# Minibinder replacements against a Nonomuraea sigma-70 factor

The target is an RNA polymerase sigma-70 factor (ECF subfamily) from Nonomuraea.

Target sequence: MPEDDERYAALYHRHYSTVLRYAARRVGRDAAPDVAARTFTDAFRRLGQVPGERRAERVWLLGIARGQVSNEWRGLRRRQALADRLAVWRAPPADQGLDGEIVTRLAFHEALARLAGKDREALRLFYWEGLSVEEAATVAGCRAGTMATRLSRARARLREHLRTLGFQEGS

Starting binder: MSLLEILEKGIRRLERFIESQKRNGSLPLDFSEFEEIARELEELFDFFLGLFLSREPSDEEEDLILRFRNLADGFIDDYESRRR

Backbone model:
């Protein structure tokens, strides 16, 4: 159907970068294009379910991408224990970093790695993906109240881990 | 320097960079240059978020870090759309 082809092309054009970034943050840059491709293949099969509102399109696609990321993680776990988050950008910003920036980023990523996966994902959905609590809950497949609790707990636990790693205010 | 001042400084730096890319009308960044910049933006965001989440943030501080992410994502999206 020509209308379906146009709808799909528009959906793809609007959201490909968002889905690619979502995937890259979770499975690394090398695997992200495959995850994105699988996400849009699944979206095409479900084109009749695409929400009518632009913001809801993004949430819907990220819900599909979550499933594809889970499938990719299952494969990665079987093949090797990757510090896959290491895909990895460790350079200081713009040749001249802020004092202690590299140490801060290392401690932050270590603290994130110590979180339970659901807590870490809540932070990612809210801060990196820019979703509201309700949108993040939709992507994660839980209720908004549950997501709000995860976010509150994730923030508190992250602070505890940062303190344990020697992260200090005003350094 | 307060966290708020650090965030505002980071945002102004990013805004100036984005404006320079638009104003110059120059050839698009090559892929290697783009990848380097995208990597730096992600690292800078992670740095700010780490500072931000190490304490209880004010609403203003949260708005600034989310603004930084939106600016960075917008830059990346604009580059990707021109490449295609």
């Amino acid at each position: 159907m020509p209308e379906d082809d146009e709808r799909y092309a528009a959906l793809y054009h609007r959201h490909y970068s968002t889905v690619l970034r979502y995937a890259a943050r979770r499975v690394g840059r090398d695997a992200a294009p495959d995850v994105a491709a699988r996400t849009f293949t699944d979206a095409f099969r479900r084109l009749g379910q695409v929400p009518g509102e632009r913001r809801a399109e993004r949430v819907w696609l990220l819900g599909i991408a979550r499933g594809q990321v889970s499938n990719e993680w299952r494969g990665l776990r079987r093949r090797q224990a990757l510090a896959d988050r290491l895909a990895v950008w460790r350079a200081p910003p713009a040749d001249q970093g802020l004092d202690g920036e590299i140490v801060t980023r290392l401690a932050f990523h270590e603290a994130l790695a110590r979180l339970a996966g659901k807590d870490r994902e809540a932070l990612r959905l809210f801060y990196w993906e820019g979703l509201s609590v309700e949108e993040a809950a939709t992507v994660a497949g839980c209720r908004a109240g549950t997501m709000a609790t995860r976010l509150s707990r994730a923030r508190a636990r992250l602070r505890e881990h940062l303190r344990t790693l020697g992260f200090q205010e005003g350094s | 320097m307060s966290l708020l001042e650090i965030l505002e400084k980071g945002i102004r730096r990013l805004e100036r960079f984005i404006e320079s890319q638009k104003r110059n009308g120059s050839l698009p960044l090559d892929f290697s240059e783009f990848e380097e910049i995208a990597r730096e933006l992600e690292e800078l965001f992670d740095f700010f978020l780490g500072l931000f989440l190490s304490r209880e943030p004010s609403d203003e501080e949260e708005d600034l870090i989310l603004r930084f992410r939106n600016l960075a994502d917008g830059f990346i999206d604009d580059y990707e759309s021109r490449r295609r």

All structures and binding effects described here are computed predictions rather than measurements.

## Design 1: E80Y

The E80Y variant is predicted to bind more tightly than the starting binder. On binder helix 3, E80 only grazes target S17, whereas Y80 lies against target Y16, S17 and L20. An aromatic ring probably suits this largely nonpolar patch better than a carboxylate does. This design becomes the current lead.

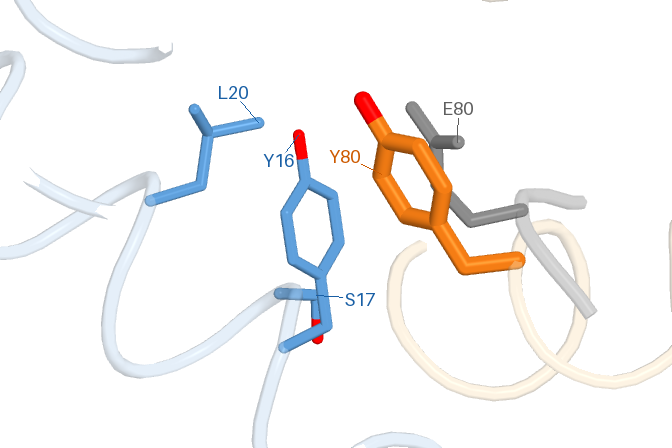
E80Y beside target Y16, S17 and L20, with the old side chain gray, the new one orange and target residues blue. The close-ups each come from a single predicted structure, whose polar contacts are dashed; a bond that most other predictions lack is treated as absent in the text.

## Design 2: F45R and R69N

The predicted affinity with F45R and R69N falls far below the current lead's. In the lead, F45 on helix 2 rests against target Y127 and W128, while R69 on helix 3 touches target W128 and hydrogen-bonds to the target Y127 backbone. The variant cannot be placed reliably on the target. Disrupting those contacts is a plausible cause, though the two effects cannot be separated. Both replacements are dropped.

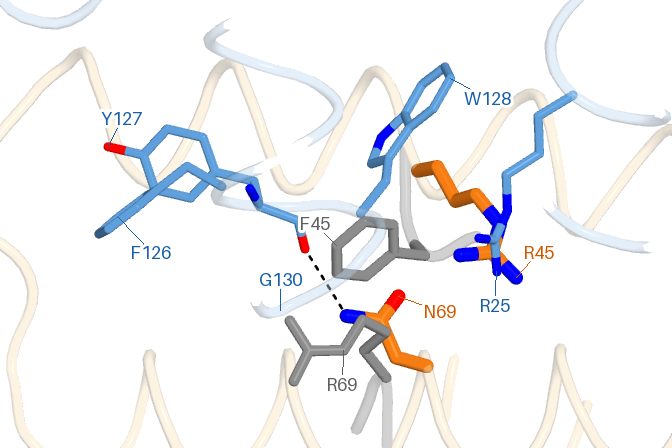
F45R and R69N with target F126, Y127 and W128.

## Design 3: R84A

R84A is expected to leave binding about unchanged. The binder's last residue leans on target H13 as arginine and hardly reaches it as alanine, suggesting that this contact contributes little. The lead keeps R84.

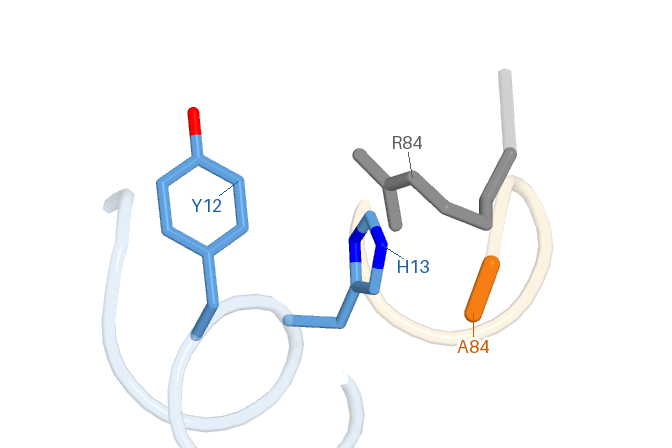
R84A near target Y12 and H13.

## Design 4: L53E

With L53E, the modelled interface binds far worse. L53 on binder helix 2 nestles against target Y127, R155 and L158, while the glutamate variant has no dependable binding pose. Burying a charge here probably costs more than the nearby arginine can repay. The replacement is discarded.

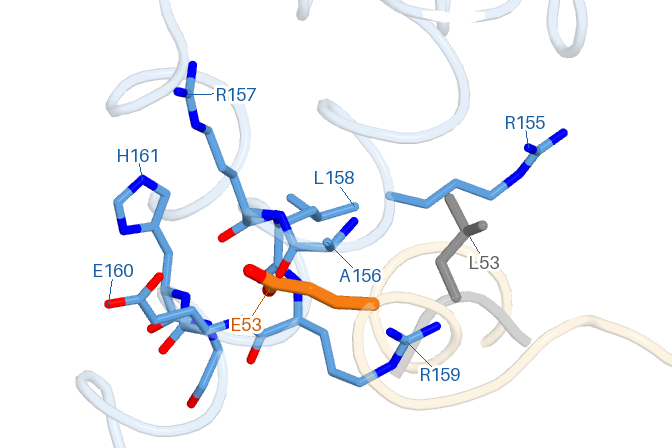
L53E, laid onto the earlier design's pose, with target R155, L158, R159 and L162.

## Design 5: L53F

For L53F, the computed result is a gain in binding over the current lead. Binder F53 keeps leucine's contacts with target Y127, R155 and L158 and adds target R159, which binder P57 now touches too. The larger hydrophobic side chain seems to fill this site better, even though salt bridges to target R25 and R105 disappear elsewhere. L53F is carried forward.

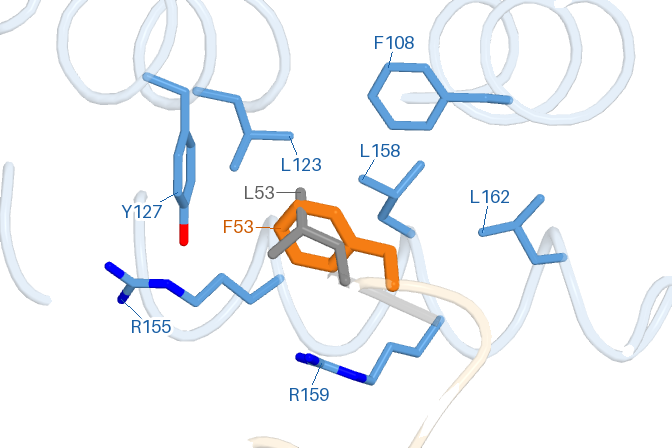
L53F among target Y127, R155, L158 and R159.

## Design 6: G50A and R84L

Together, G50A and R84L are predicted to tighten binding. On binder helix 2, G50 only brushes target T104, F108, L162 and F167, whereas A50 sets its methyl group against F108. At the binder's tail, leucine exchanges R84's now faint contact with target H13 for packing against target Y16. Either new nonpolar contact could explain the gain, and both replacements join the lead.

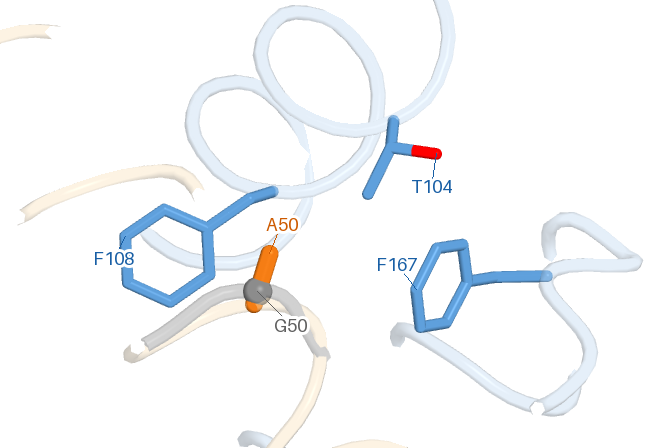
G50A with target T104, F108 and F167.

## Design 7: D46E and L49F

The computed affinity with D46E and L49F trails the current lead's by a wide margin. Both sit on binder helix 2. E46 keeps aspartate's hydrogen bond to target H109, loses the one to target W128, and gains contact with target F108 and a salt bridge to target R105. Binder F49 adds target L158 to leucine's partners, but binder F53 loses target L158 and R159. The two binder rings may be competing for space. The pair is rejected.

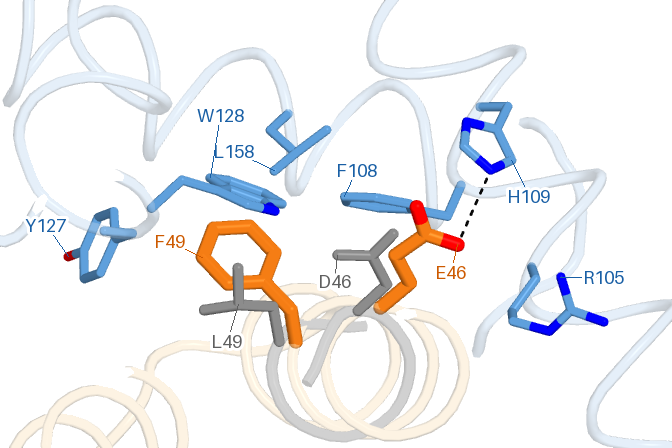
D46E and L49F with target R105, F108, H109, Y127, W128 and L158.

## Design 8: L49F and L51R

L49F with L51R is expected to weaken binding greatly. In the lead, L49 sits against target F108, Y127 and W128, and its helix 2 neighbor L51 skims target T104 and F167. Neither new residue holds a stable contact. The binder shifts, losing F45's packing against target Y127 and D46's hydrogen bond to target W128. Either replacement could be responsible, and neither is kept.

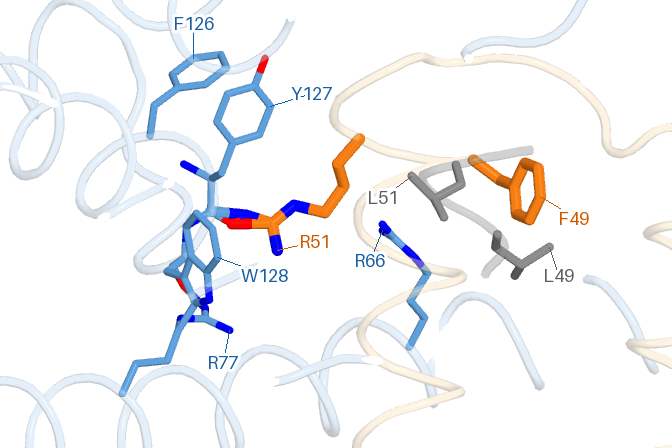
L49F and L51R, with the old binder laid onto the new pose, near target F126, Y127 and W128.

## Design 9: D46E and F47Y

With D46E and F47Y, the modelled interface binds better. Binder E46 retains the hydrogen bonds to target H109 and W128 and also presses against target F108 and W128, plausibly thanks to its extra methylene. Next along helix 2, Y47 covers target E101, T104 and R105 as F47 does, with a hydroxyl that may suit these polar surroundings. The gain cannot be assigned to either alone, and both enter the lead.

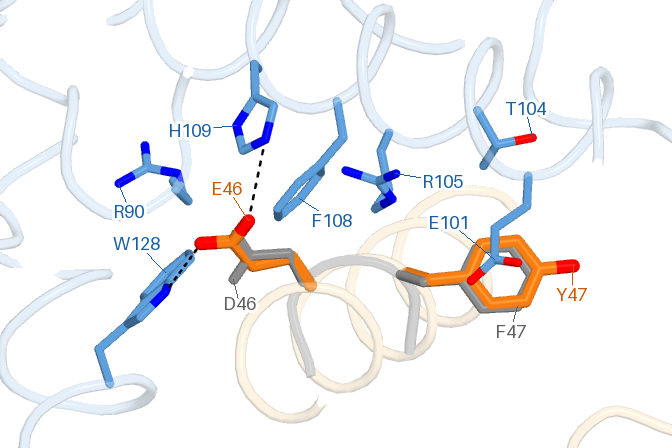
D46E and F47Y with target E101, T104, R105, F108, H109 and W128.

## Design 10: L44K and L51R

For L44K with L51R, predicted binding is about level with the current lead. These helix 2 leucines have little or no contact with the target. Binder K44 forms a salt bridge to target E101, and binder R51 forms one to target E169. Such peripheral ion pairs may only just repay the cost of displacing water. The lead is unchanged.

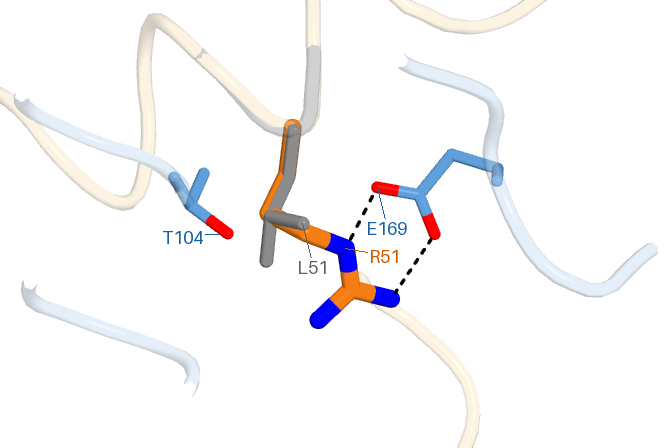
L51R with target T104 and E169.

## Design 11: L49F and I76S

The variant with L49F and I76S is predicted to bind much less tightly than the current lead. Binder F49 still meets target F108, Y127 and W128, but binder F45 loses Y127 and binder E46 loses W128. On helix 3, serine gives up most of I76's contact with target R21. Crowding at one site and lost packing at the other could both contribute. Both replacements are dropped.

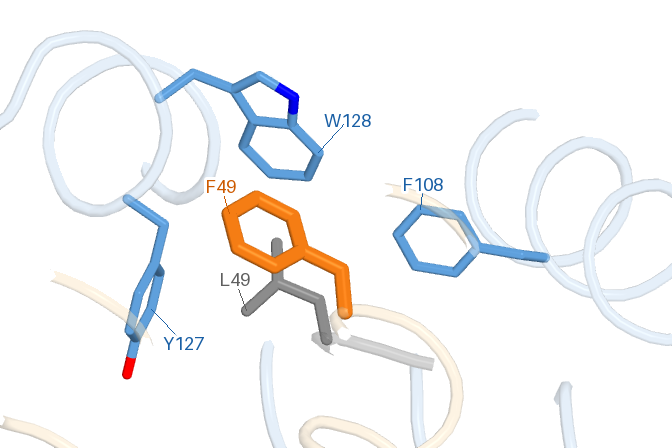
L49F with target F108, Y127 and W128.

## Design 12: E42Q and F53L

The modelled affinity with E42Q and F53L lags far behind the current lead's. On binder helix 2, neutral Q42 loses E42's salt bridge to target R25 and only grazes target W128. Binder L53 touches target F108, Y127 and L158 but gives up R155 and R159. This fits the preference for phenylalanine in design 5, although the lost charge may also matter. The lead keeps E42 and F53.

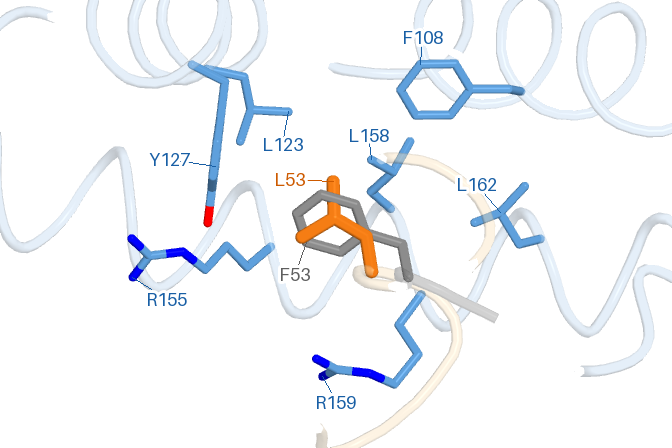
F53L among target F108, Y127, R155, L158 and R159.

## Design 13: L49F

On its own, L49F is expected to weaken binding sharply. The ring keeps leucine's contacts with target F108, Y127 and W128 and adds L158, yet binder E46 loses target W128 and binder F53 loses target R159. The extra bulk apparently unsettles its neighbors, which could also account for the losses in designs 7, 8 and 11. L49 stays.

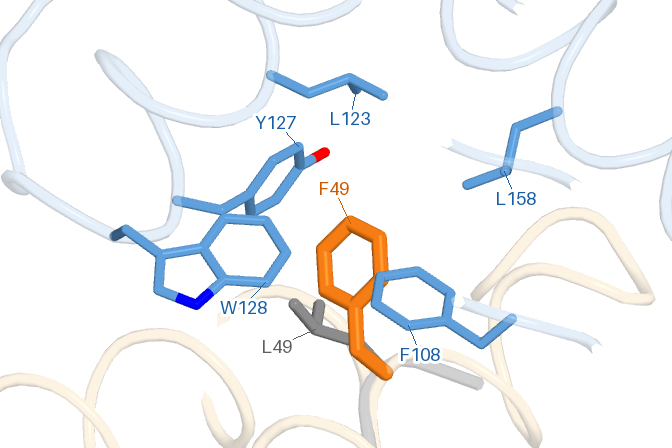
L49F with target F108, L123, Y127, W128 and L158.

## Design 14: L49Y

With L49Y, the computed interface binds far worse. Like leucine, tyrosine touches target F108, Y127 and W128, and it adds a hydrogen bond to the Y127 backbone. However, the binder moves: its F45 leaves target Y127 and W128, and its E46 no longer hydrogen-bonds to W128. An aromatic ring again seems too large here, so the lead stands.

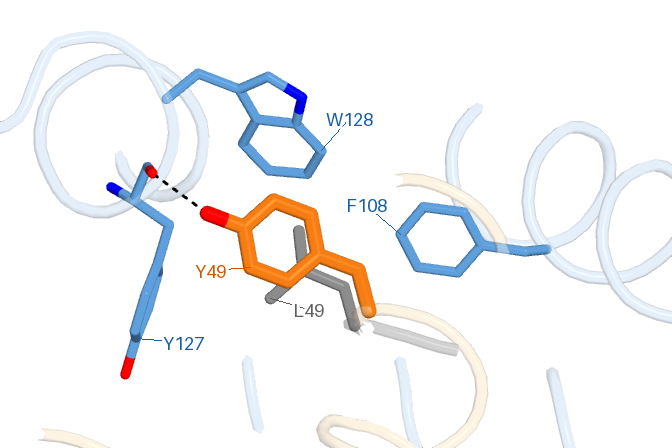
L49Y with target F108, Y127 and W128.

## Design 15: L44K

For L44K alone, the prediction is binding roughly on par with the current lead. Lysine again pairs with target E101, where leucine has no lasting contact, while binder R69 loses its packing against target W128. As in design 10, the salt bridge brings no evident net benefit, and L44K is not adopted.

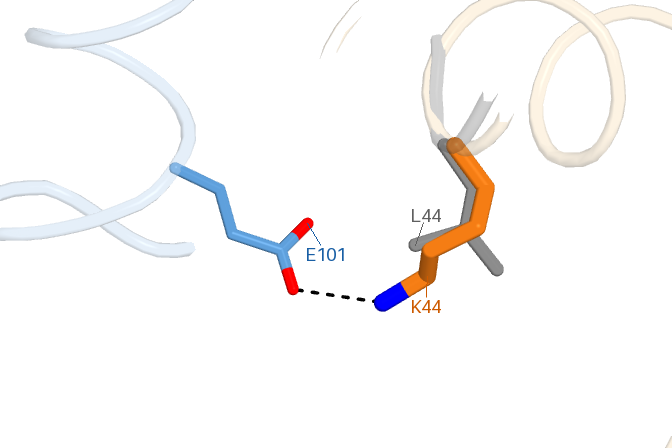
L44K with target E101.

## Design 16: L51F

The L51F variant is predicted to bind less tightly than the current lead. Binder L51 only skims target T104, while F51 reaches target F167, E169 and G170. Meanwhile binder Y47 loses target R105, and binder F53 and P57 lose target R159. Engaging the target's tail may draw the binder away from more useful contacts. L51F is left out.

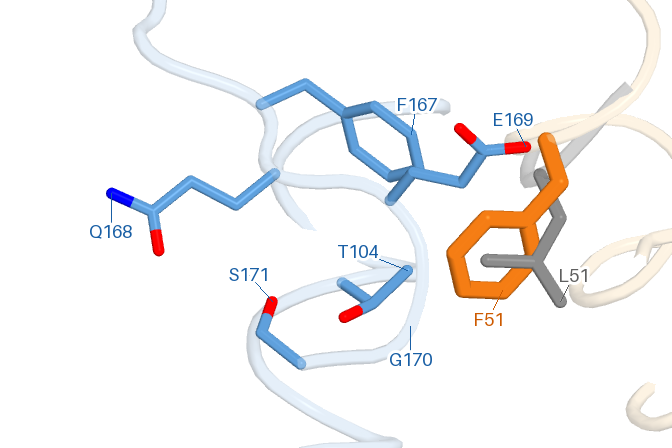
L51F with target T104, F167, E169 and G170.

## Final design: D46E, F47Y, G50A, L53F, E80Y and R84L

Design 9 is the best overall. Its interface is modelled with confidence, and its predicted binding is far better than the starting binder's.

Final sequence: MSLLEILEKGIRRLERFIESQKRNGSLPLDFSEFEEIARELEELFEYFLALFFSREPSDEEEDLILRFRNLADGFIDDYYSRRL

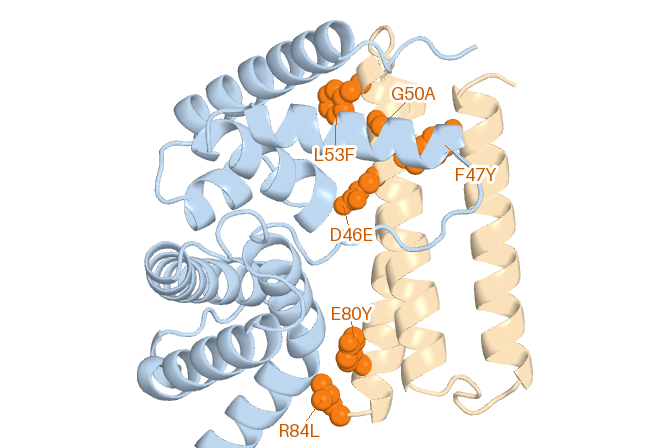
The final complex, with the target pale blue, the binder pale orange and the side chains that differ from the start as orange spheres.

## What this target wants from a binder

The predictions favor closely fitted packing around target F108, Y127 and W128. Binder helix 2 supplies it through aromatic F45, aliphatic L49 and small A50, while E46 hydrogen-bonds to target H109 and W128. Binder position 53 does best with a large hydrophobic ring that reaches target L158 and R159, and an aromatic at binder position 47 covers target E101, T104 and R105.

On helix 3, the favored design retains E62, L66 and R69 around target Y127, and I76 with acidic D73 and D77 around target R21. Tyrosine is preferred to glutamate at binder position 80, against target Y16 and L20, with binder L84 extending that patch.

The predictions argue against aromatics at binder position 49, glutamate at 53, phenylalanine at 51, and the F45R and R69N pair. Extra salt bridges from binder positions 44 and 51 offer no clear gain, and new contacts seem a poor trade when they disturb the hold on target W128 or R159.